# Mutating a minibinder against a bacterial P-II protein

The target is a bacterial protein of the P-II family, whose members help regulate nitrogen metabolism.

Target sequence: MTLPKHPRTLLVIIAEAALEKSLARDVRRLGAHGYTVYDVRGAGHSGIREGSWEADRSIEMKVICEAEVADRIAAHVLAEYGANFGLSLFFAAVDVLRPGKY

Starting binder, 93 residues: SAEEKVERLFRALKEEFGDMMEPGQKIPDGLYVAKVRFRDESSGREVVIRIVILRDDDDRLTAEVKPRGPPFSEEVERIIERIKEIAERIFEQ

Co-folded model of the target and the binder:
């Protein structure tokens, strides 16, 4: 038995928790059907973290969508928040079983 | 109002830090950010300290003072502490 797999892009955004509401709005407006978000801890997710405030909350947001949508979101997020906030973004190729949901 | 407190904070920071203080910015969804920028004499590097202000639905304000780049000199740590003192004073009024 072979499952019907459809390629999509997974965009991962690691950001300061202060951006959660803004990011959630942005991904929906730019064409994502949904997202998953959870709290994370780490170091260096925005390049060089140069603070003594290690207690800052970070989130990880995952968005599965078409590659063009993922690119649009990533470009917007970098342009809007990159100067003022810590961000890390990366992409992965994934397969989904229900392509209409992504 | 919460916006009045944020304006008082930015004005107080401008009075304290002069040309080192960049104008504050309003970000959607109840965020504000301001920056204090200076050259750290001990490292010779430019230092930027971010002040991120969150306003919740109840108009409560919190401030996070976020320097970029370790290691921090005594000068940088003193400036961070001064910013925190000003923010605490303004938000408690």
């Amino acid at each position: 038995m072979t499952l019907p797999k459809h390629p999509r892009t997974l965009l991962v955004i690691i950001a300061e928790a202060a951006l959660e509401k803004s990011l959630a709005r942005d991904v929906r407006r730019l064409g994502a059907h949904g997202y998953t978000v959870y709290d994370v801890r780490g170091a260096g997710h925005s390049g060089i973290r140069e603070g003594s405030w290690e207690a800052d909350r970070s989130i990880e947001m995952k968005v599965i969508c078409e590659a063009e949508v993922a690119d649009r979101i990533a470009a917007h997020v970098l342009a809007e928040y990159g100067a003022n906030f810590g961000l890390s973004l990366f992409f992965a190729a994934v397969d989904v079983l229900r392509p209409g949901k992504y | 109002s919460a916006e009045e407190k944020v304006e008082r904070l930015f004005r107080a920071l401008k009075e304290e830090f002069g040309d080192m203080m960049e104008p504050g910015q309003k970000i959607p969804d109840g965020l504000y950010v301001a920056k204090v920028r200076f050259r750290d004499e001990s490292s010779g590097r430019e230092v930027v300290i971010r002040i991120v202000i969150l306003r919740d639905d109840d108009d409560r304000l919190t401030a996070e003072v976020k320097p970029r780049g370790p290691p921090f000199s005594e000068e940088v740590e003193r400036i961070i502490e001064r910013i925190k003192e000003i923010a605490e004073r303004i938000f408690e009024q």

The site includes the target's Glu16 on a strand, helical stretches at Ala18 to Arg25 and Glu80 to Tyr81, and a loop carrying Asn84 and Phe85. All structures and changes in binding described here were computed, and none was measured. Each mutant was compared with the current lead, initially the starting binder, which the model could not place reliably on the target.

## K66M/E77G

The binder's Lys66, on strand 4, and Glu77, in helix 2, had no assignable contacts. Replacing them with methionine and glycine gave a predicted loss, and the placement stayed uncertain. Glycine tends to destabilize helices, though either mutation could have been responsible.

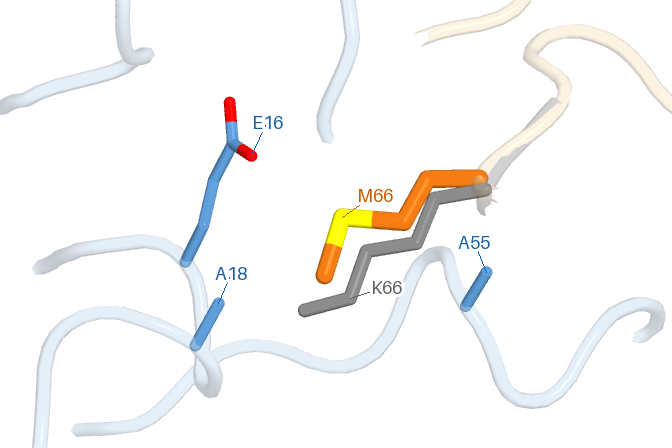
K66M near the target's Glu16, Ala18 and Ala55, with the old binder laid onto the new pose; old side chains are gray, new ones orange and target residues blue. Each close-up shows one of several predicted models, with close polar atoms joined by dashes; the text follows the consensus of the predictions, so the two can differ.

## V33I/D57Y

This mutant enlarged Val33 on the binder's strand 2 and made loop residue Asp57 aromatic; neither had a known partner. Predicted binding stayed about level. The added bulk produced no dependable pose.

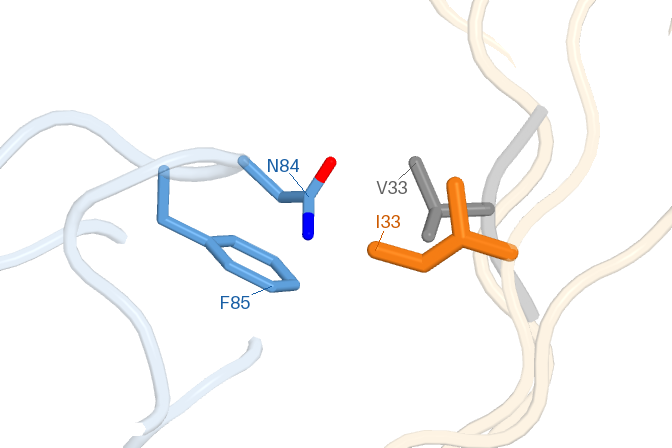
V33I beside the target's Asn84 and Phe85.

## K66F/F72D

With the starting binder still the lead, Lys66 became phenylalanine and Phe72, in a loop, became aspartate. The pair underperformed in silico. No trustworthy complex emerged to explain why, although both mutants that removed Lys66 had now fallen behind.

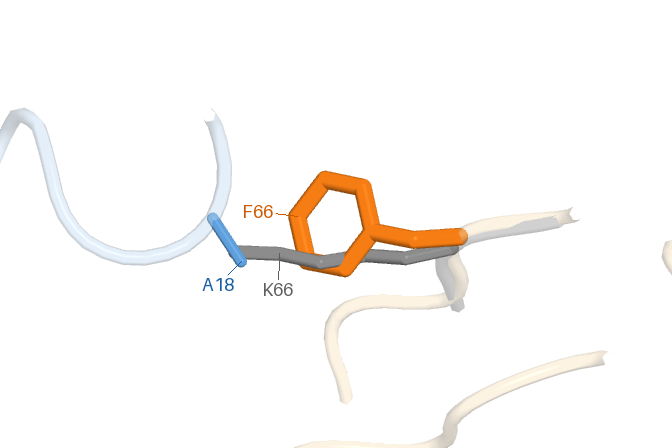
K66F near the target's Ala18, with the old binder laid onto the new pose.

## V65F/P67K

The binder's Val65 and Pro67, both on strand 4, also lacked defined contacts. Swapping in phenylalanine and lysine made little difference by the model, so neither was kept. Phe65 found no consistent partner, but Lys67 formed a backbone hydrogen bond with the backbone of the target's Glu54. Unlike proline, lysine has an amide hydrogen to donate.

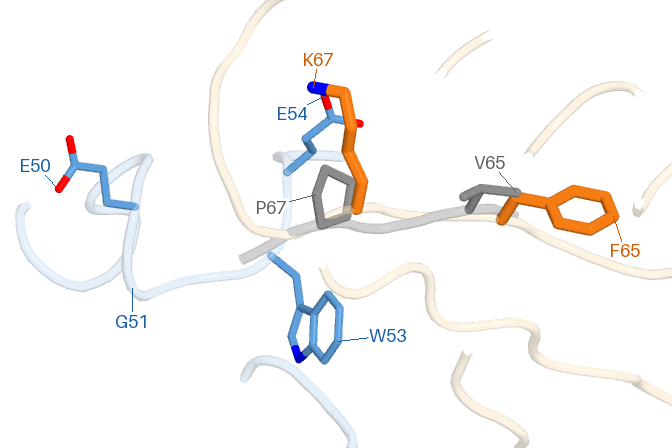
V65F/P67K with the target's Glu50, Gly51, Trp53 and Glu54.

## E64L

Here the binder's Glu64, another strand 4 residue without an established partner, became leucine. The modelled interface improved, and this mutant became the current lead.

Leu64 only brushed the target's Ala55, so direct contact explains little. The target's Glu54 and Asp56 lie nearby, and removing a negative charge may have eased the approach to this acidic stretch.

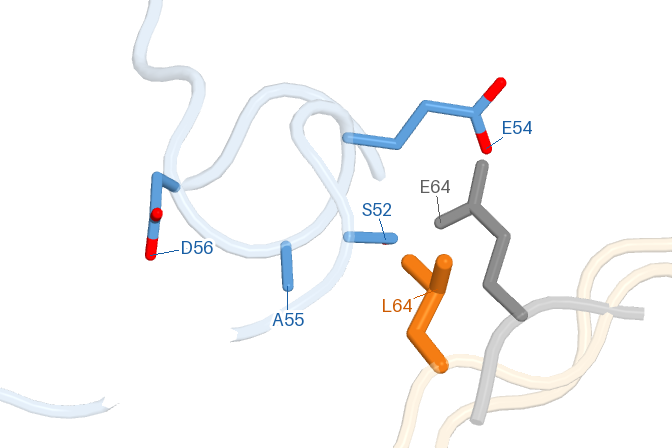
E64L among the target's Ser52, Glu54, Ala55 and Asp56.

## L31F/L64F

Two binder leucines became phenylalanine: Leu31 on strand 2, which grazed the target's Ala18, Leu19, Ser22 and Phe85, and Leu64, next to its Ala55. By the model, this mutant was less likely to bind, and its pose became uncertain. One or both rigid rings may have been too large for the space.

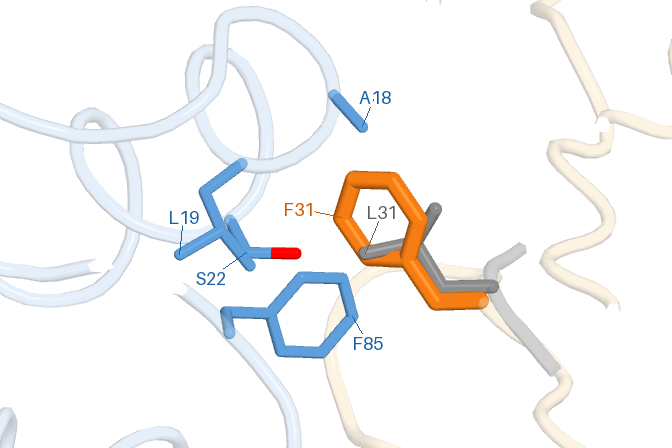
L31F near the target's Ala18, Leu19, Ser22 and Phe85, with the mutant laid onto the earlier pose.

## K35Y/R50K

Lys35 on the binder's strand 2 hydrogen-bonded to the target's Asn84. Arg50 on strand 3 formed a salt bridge with the target's Glu16 and a hydrogen bond to the Asn84 backbone. Changing them to tyrosine and lysine brought a predicted gain, and both were carried forward.

The new residues preserved those interactions. Elsewhere, the binder's Asp57 switched its salt bridge from the target's Lys21 to Arg25, which the binder's Asp29 stopped touching. Tyrosine may present its hydrogen-bonding group more rigidly than lysine, but the two mutations were not tested separately.

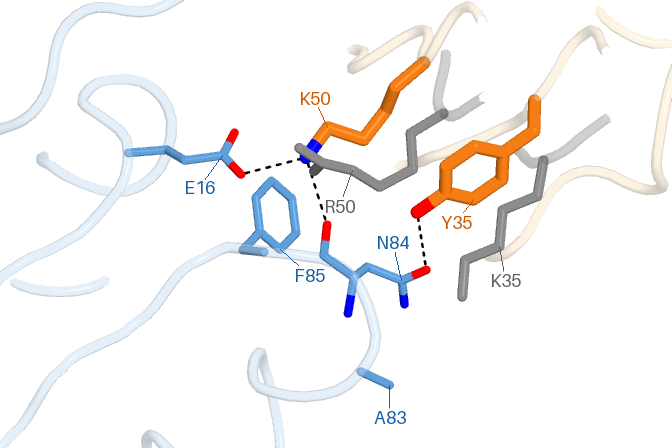
K35Y/R50K with the target's Glu16, Ala83, Asn84 and Phe85.

## V33I/K50R

The binder's Val33, resting against the target's Asn84, became isoleucine, while Lys50, paired with the target's Glu16, reverted to arginine. The result was a tie in silico, and the lead stood.

Ile33 additionally reached the target's Phe85, and Arg50 kept its polar bonds while touching Trp53 and Phe85. However, the binder's Gln25 lost a hydrogen bond to Asn84, and its Lys66 lost a salt bridge to Glu16. These changes may have cancelled out.

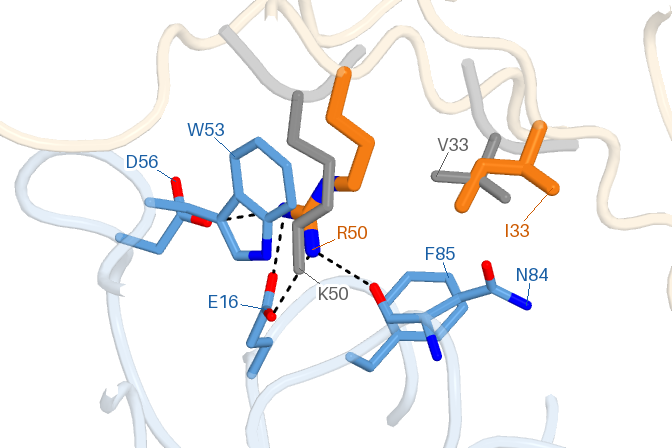
V33I/K50R with the target's Glu16, Trp53, Asp56, Asn84 and Phe85.

## V33S

Next, the binder's Val33 alone was changed, putting a small polar serine against the target's Asn84. The predicted loss was large, and the model could no longer settle on a pose. Valine's branched, nonpolar side chain probably both supports the strand and fills space at the interface, jobs serine does poorly.

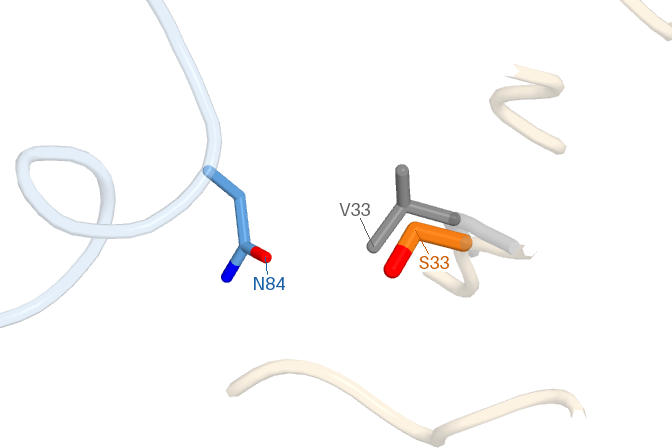
V33S beside the target's Asn84.

## D57N/E81D

The binder's Asp57, salt-bridged to the target's Arg25, became neutral asparagine, and Glu81, a helix 2 residue with no regular target contact, became aspartate. Modelled binding hardly moved. Asn57 hydrogen-bonded to the target's Lys21 instead, while Asp81 stayed uninvolved, suggesting that this loop can manage without the charge.

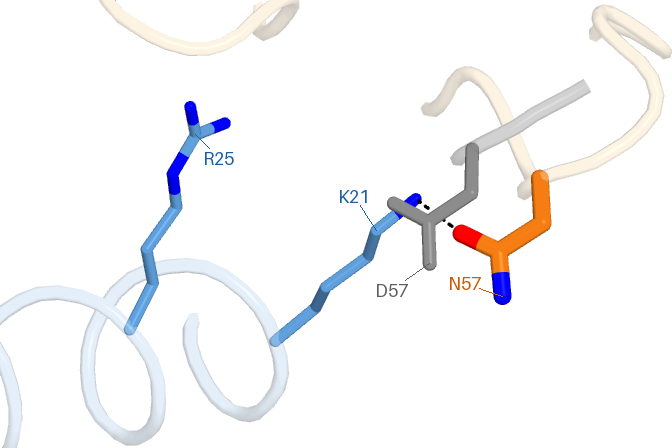
D57N with the target's Lys21 and Arg25.

## Y35F/L54E

This pair removed the hydroxyl from the binder's Tyr35, hydrogen-bonded to the target's Asn84, and put a charge in place of Leu54, which lay against the target's Ala18. The modelled interface deteriorated.

Phe35 touched the target's Trp53 and Asn84 but lost the hydrogen bond, and Glu54 on the binder had no lasting contact. The binder's Asp57 also lost its bridge to Arg25. New contacts from its Leu31 and Val33 to the target's Phe85 apparently did not compensate, and either mutation could account for the setback.

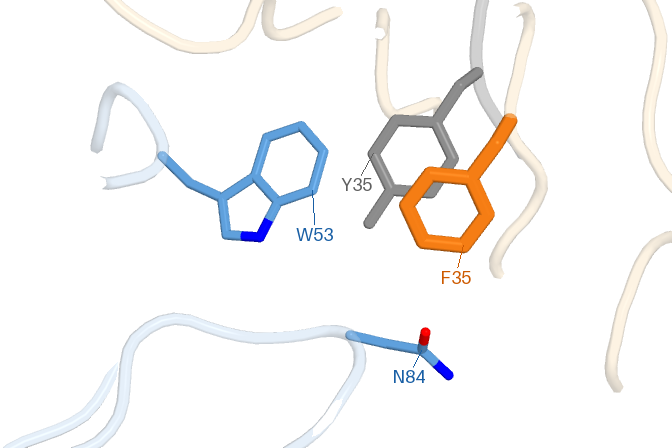
Y35F beside the target's Trp53 and Asn84.

## V65M/K84L

The binder's Val65, lightly touching the target's Ala55, became methionine, and its Lys84, uninvolved in helix 2, became leucine. This mutant underperformed the lead in silico. Met65 merely skimmed the target's Trp53, and Leu84 found no partner. The target's Arg25 traded its salt bridge with the binder's Asp57 for contact with Asp29, but these small shifts offer no clear explanation.

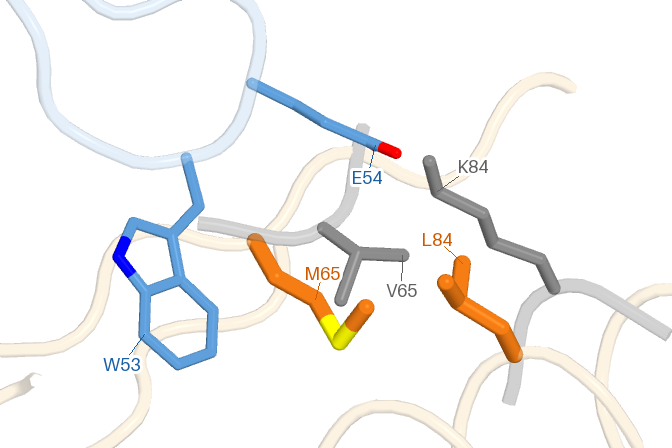
V65M/K84L, with the target's Trp53 and Glu54 drawn.

## V33N

Asparagine now replaced the binder's Val33 opposite the target's Asn84. The mutant was far less likely to bind, by the model, and had no reliable placement. Although two asparagines can hydrogen-bond, the results with serine and isoleucine also suggest that this position needs a branched hydrophobic residue.

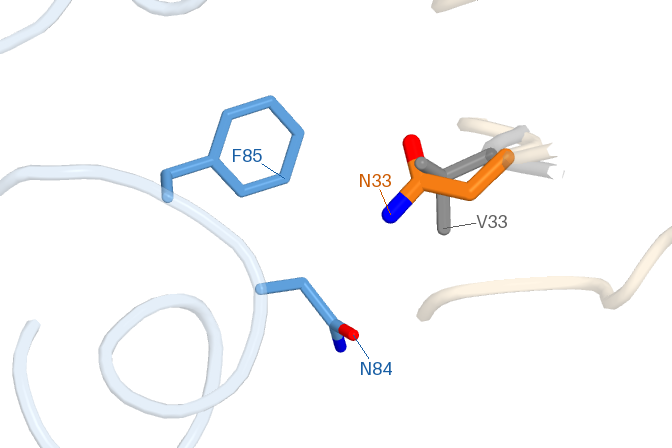
V33N near the target's Asn84 and Phe85.

## K50R/P70Y

The binder's Lys50, bonded to the target's Glu16 and Asn84 backbone, again became arginine, while Pro70, in a loop without regular target contact, became tyrosine. The prediction was essentially unchanged.

Arg50 kept both interactions, and Tyr70 added none. The binder's Asp57 moved from the target's Arg25 to Lys21, and its Lys66 left Glu16 to touch Asp56. Either basic residue seems acceptable at position 50, hinting that Tyr35 mattered more in K35Y/R50K.

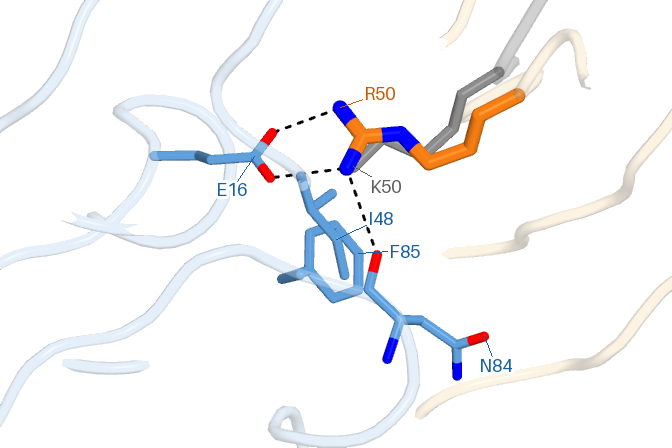
K50R with the target's Glu16, Ile48, Asn84 and Phe85.

## Y35Q/K84D

Glutamine replaced the binder's Tyr35, a hydrogen-bond partner of the target's Asn84, and aspartate replaced its noncontacting Lys84. A large predicted loss followed, along with an undefined pose. Glutamine may be too short or flexible to stand in for tyrosine, though the charge reversal could also have disturbed helix 2.

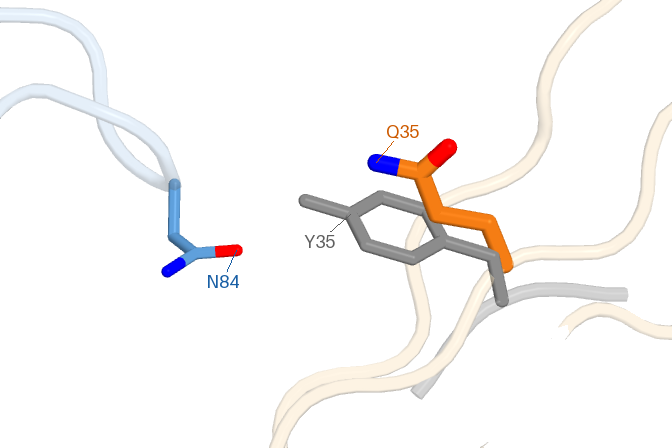
Y35Q beside the target's Asn84.

## P28A/S42A

Two binder residues became alanine: Pro28 on strand 1, which sat against the target's Glu80, and Ser42, in a loop with no persistent target contact. The mutant outperformed the current lead by a wide margin in silico and replaced it.

The pose shifted. Ala28 lightly touched the target's Ser22, Arg25, Glu80 and Tyr81, the binder's Leu31 settled against Phe85, and its Asp57 switched from Arg25 to Lys21. An unfavorable approach between the binder's Asp29 and the target's Asp26 disappeared, as did the hydrogen bond from the binder's Gln25 to Asn84. Removing proline may have let the backbone seat differently, but a contribution from S42A cannot be excluded.

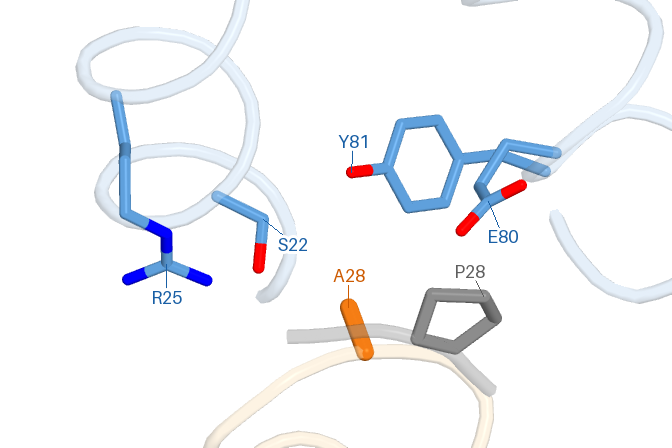
P28A among the target's Ser22, Arg25, Glu80 and Tyr81.

## V52Y

Val52 on the binder's strand 3, nestled against the target's Phe85, was enlarged to tyrosine. The modelled interface deteriorated sharply.

Yet Tyr52 hydrogen-bonded to the target's Glu16 and touched Ala18 and Phe85, while the binder's Leu64 gained contact with the target's Glu54. The contacts alone do not explain the loss; the ring may have crowded a space suited to valine.

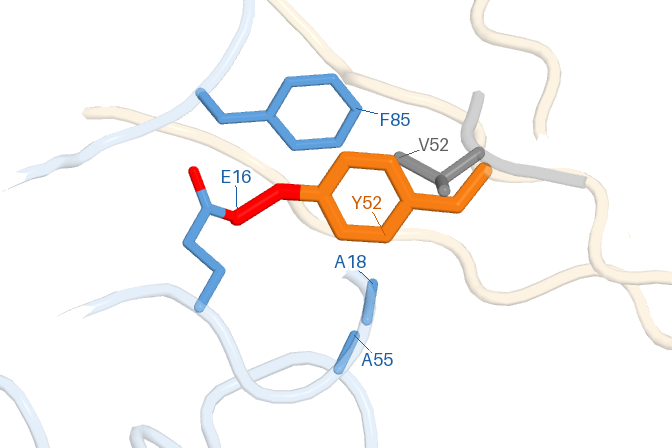
V52Y with the target's Glu16, Ala18, Ala55 and Phe85.

## What the predictions favor

The best design overall carried P28A/K35Y/S42A/R50K/E64L. It far outperformed the starting binder in silico, with a confidently modelled interface.

Final sequence: SAEEKVERLFRALKEEFGDMMEPGQKIADGLYVAYVRFRDEASGREVVIKIVILRDDDDRLTALVKPRGPPFSEEVERIIERIKEIAERIFEQ

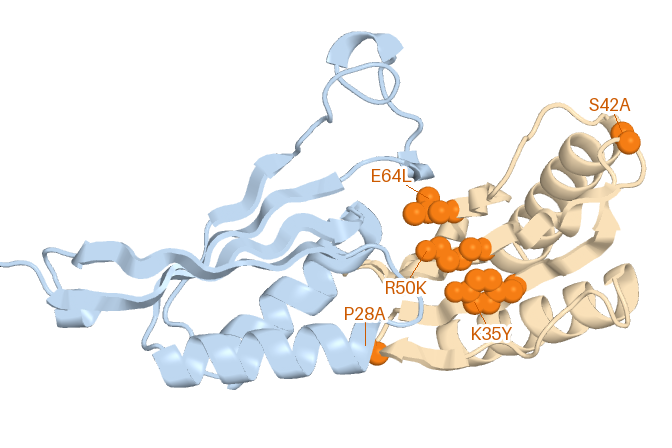
The final complex, with the target pale blue, the binder pale orange and side chains that differ from the start as orange spheres.

The predictions favor a strand surface of modestly sized hydrophobic residues. The binder's Ile27 and Leu31 covered the target's Tyr81 and Phe85, while Val33 met Asn84, Val52 met Phe85 and Leu54 met Ala18. Position 33 appears to need valine or isoleucine.

Polar partners surrounded this patch. The model favored tyrosine at binder position 35 for the target's Asn84, and accepted lysine or arginine at 50 for Glu16 and the Asn84 backbone. The binder's Lys66 also paired with Glu16 and bonded to the Ala55 backbone. At the edge, the binder's Asp29 backbone hydrogen-bonded to Arg25, and its Asp57 paired with Lys21, though asparagine seemed tolerable there. Leucine was preferred to glutamate at binder position 64, and alanine to proline at 28, the latter tested only alongside S42A.

The clearest things to avoid, by the model, are small polar residues at binder position 33 and tyrosine at 52. Paired mutations also caution against replacing Tyr35 or Lys66, charging position 54, or putting phenylalanine at 31 and 64.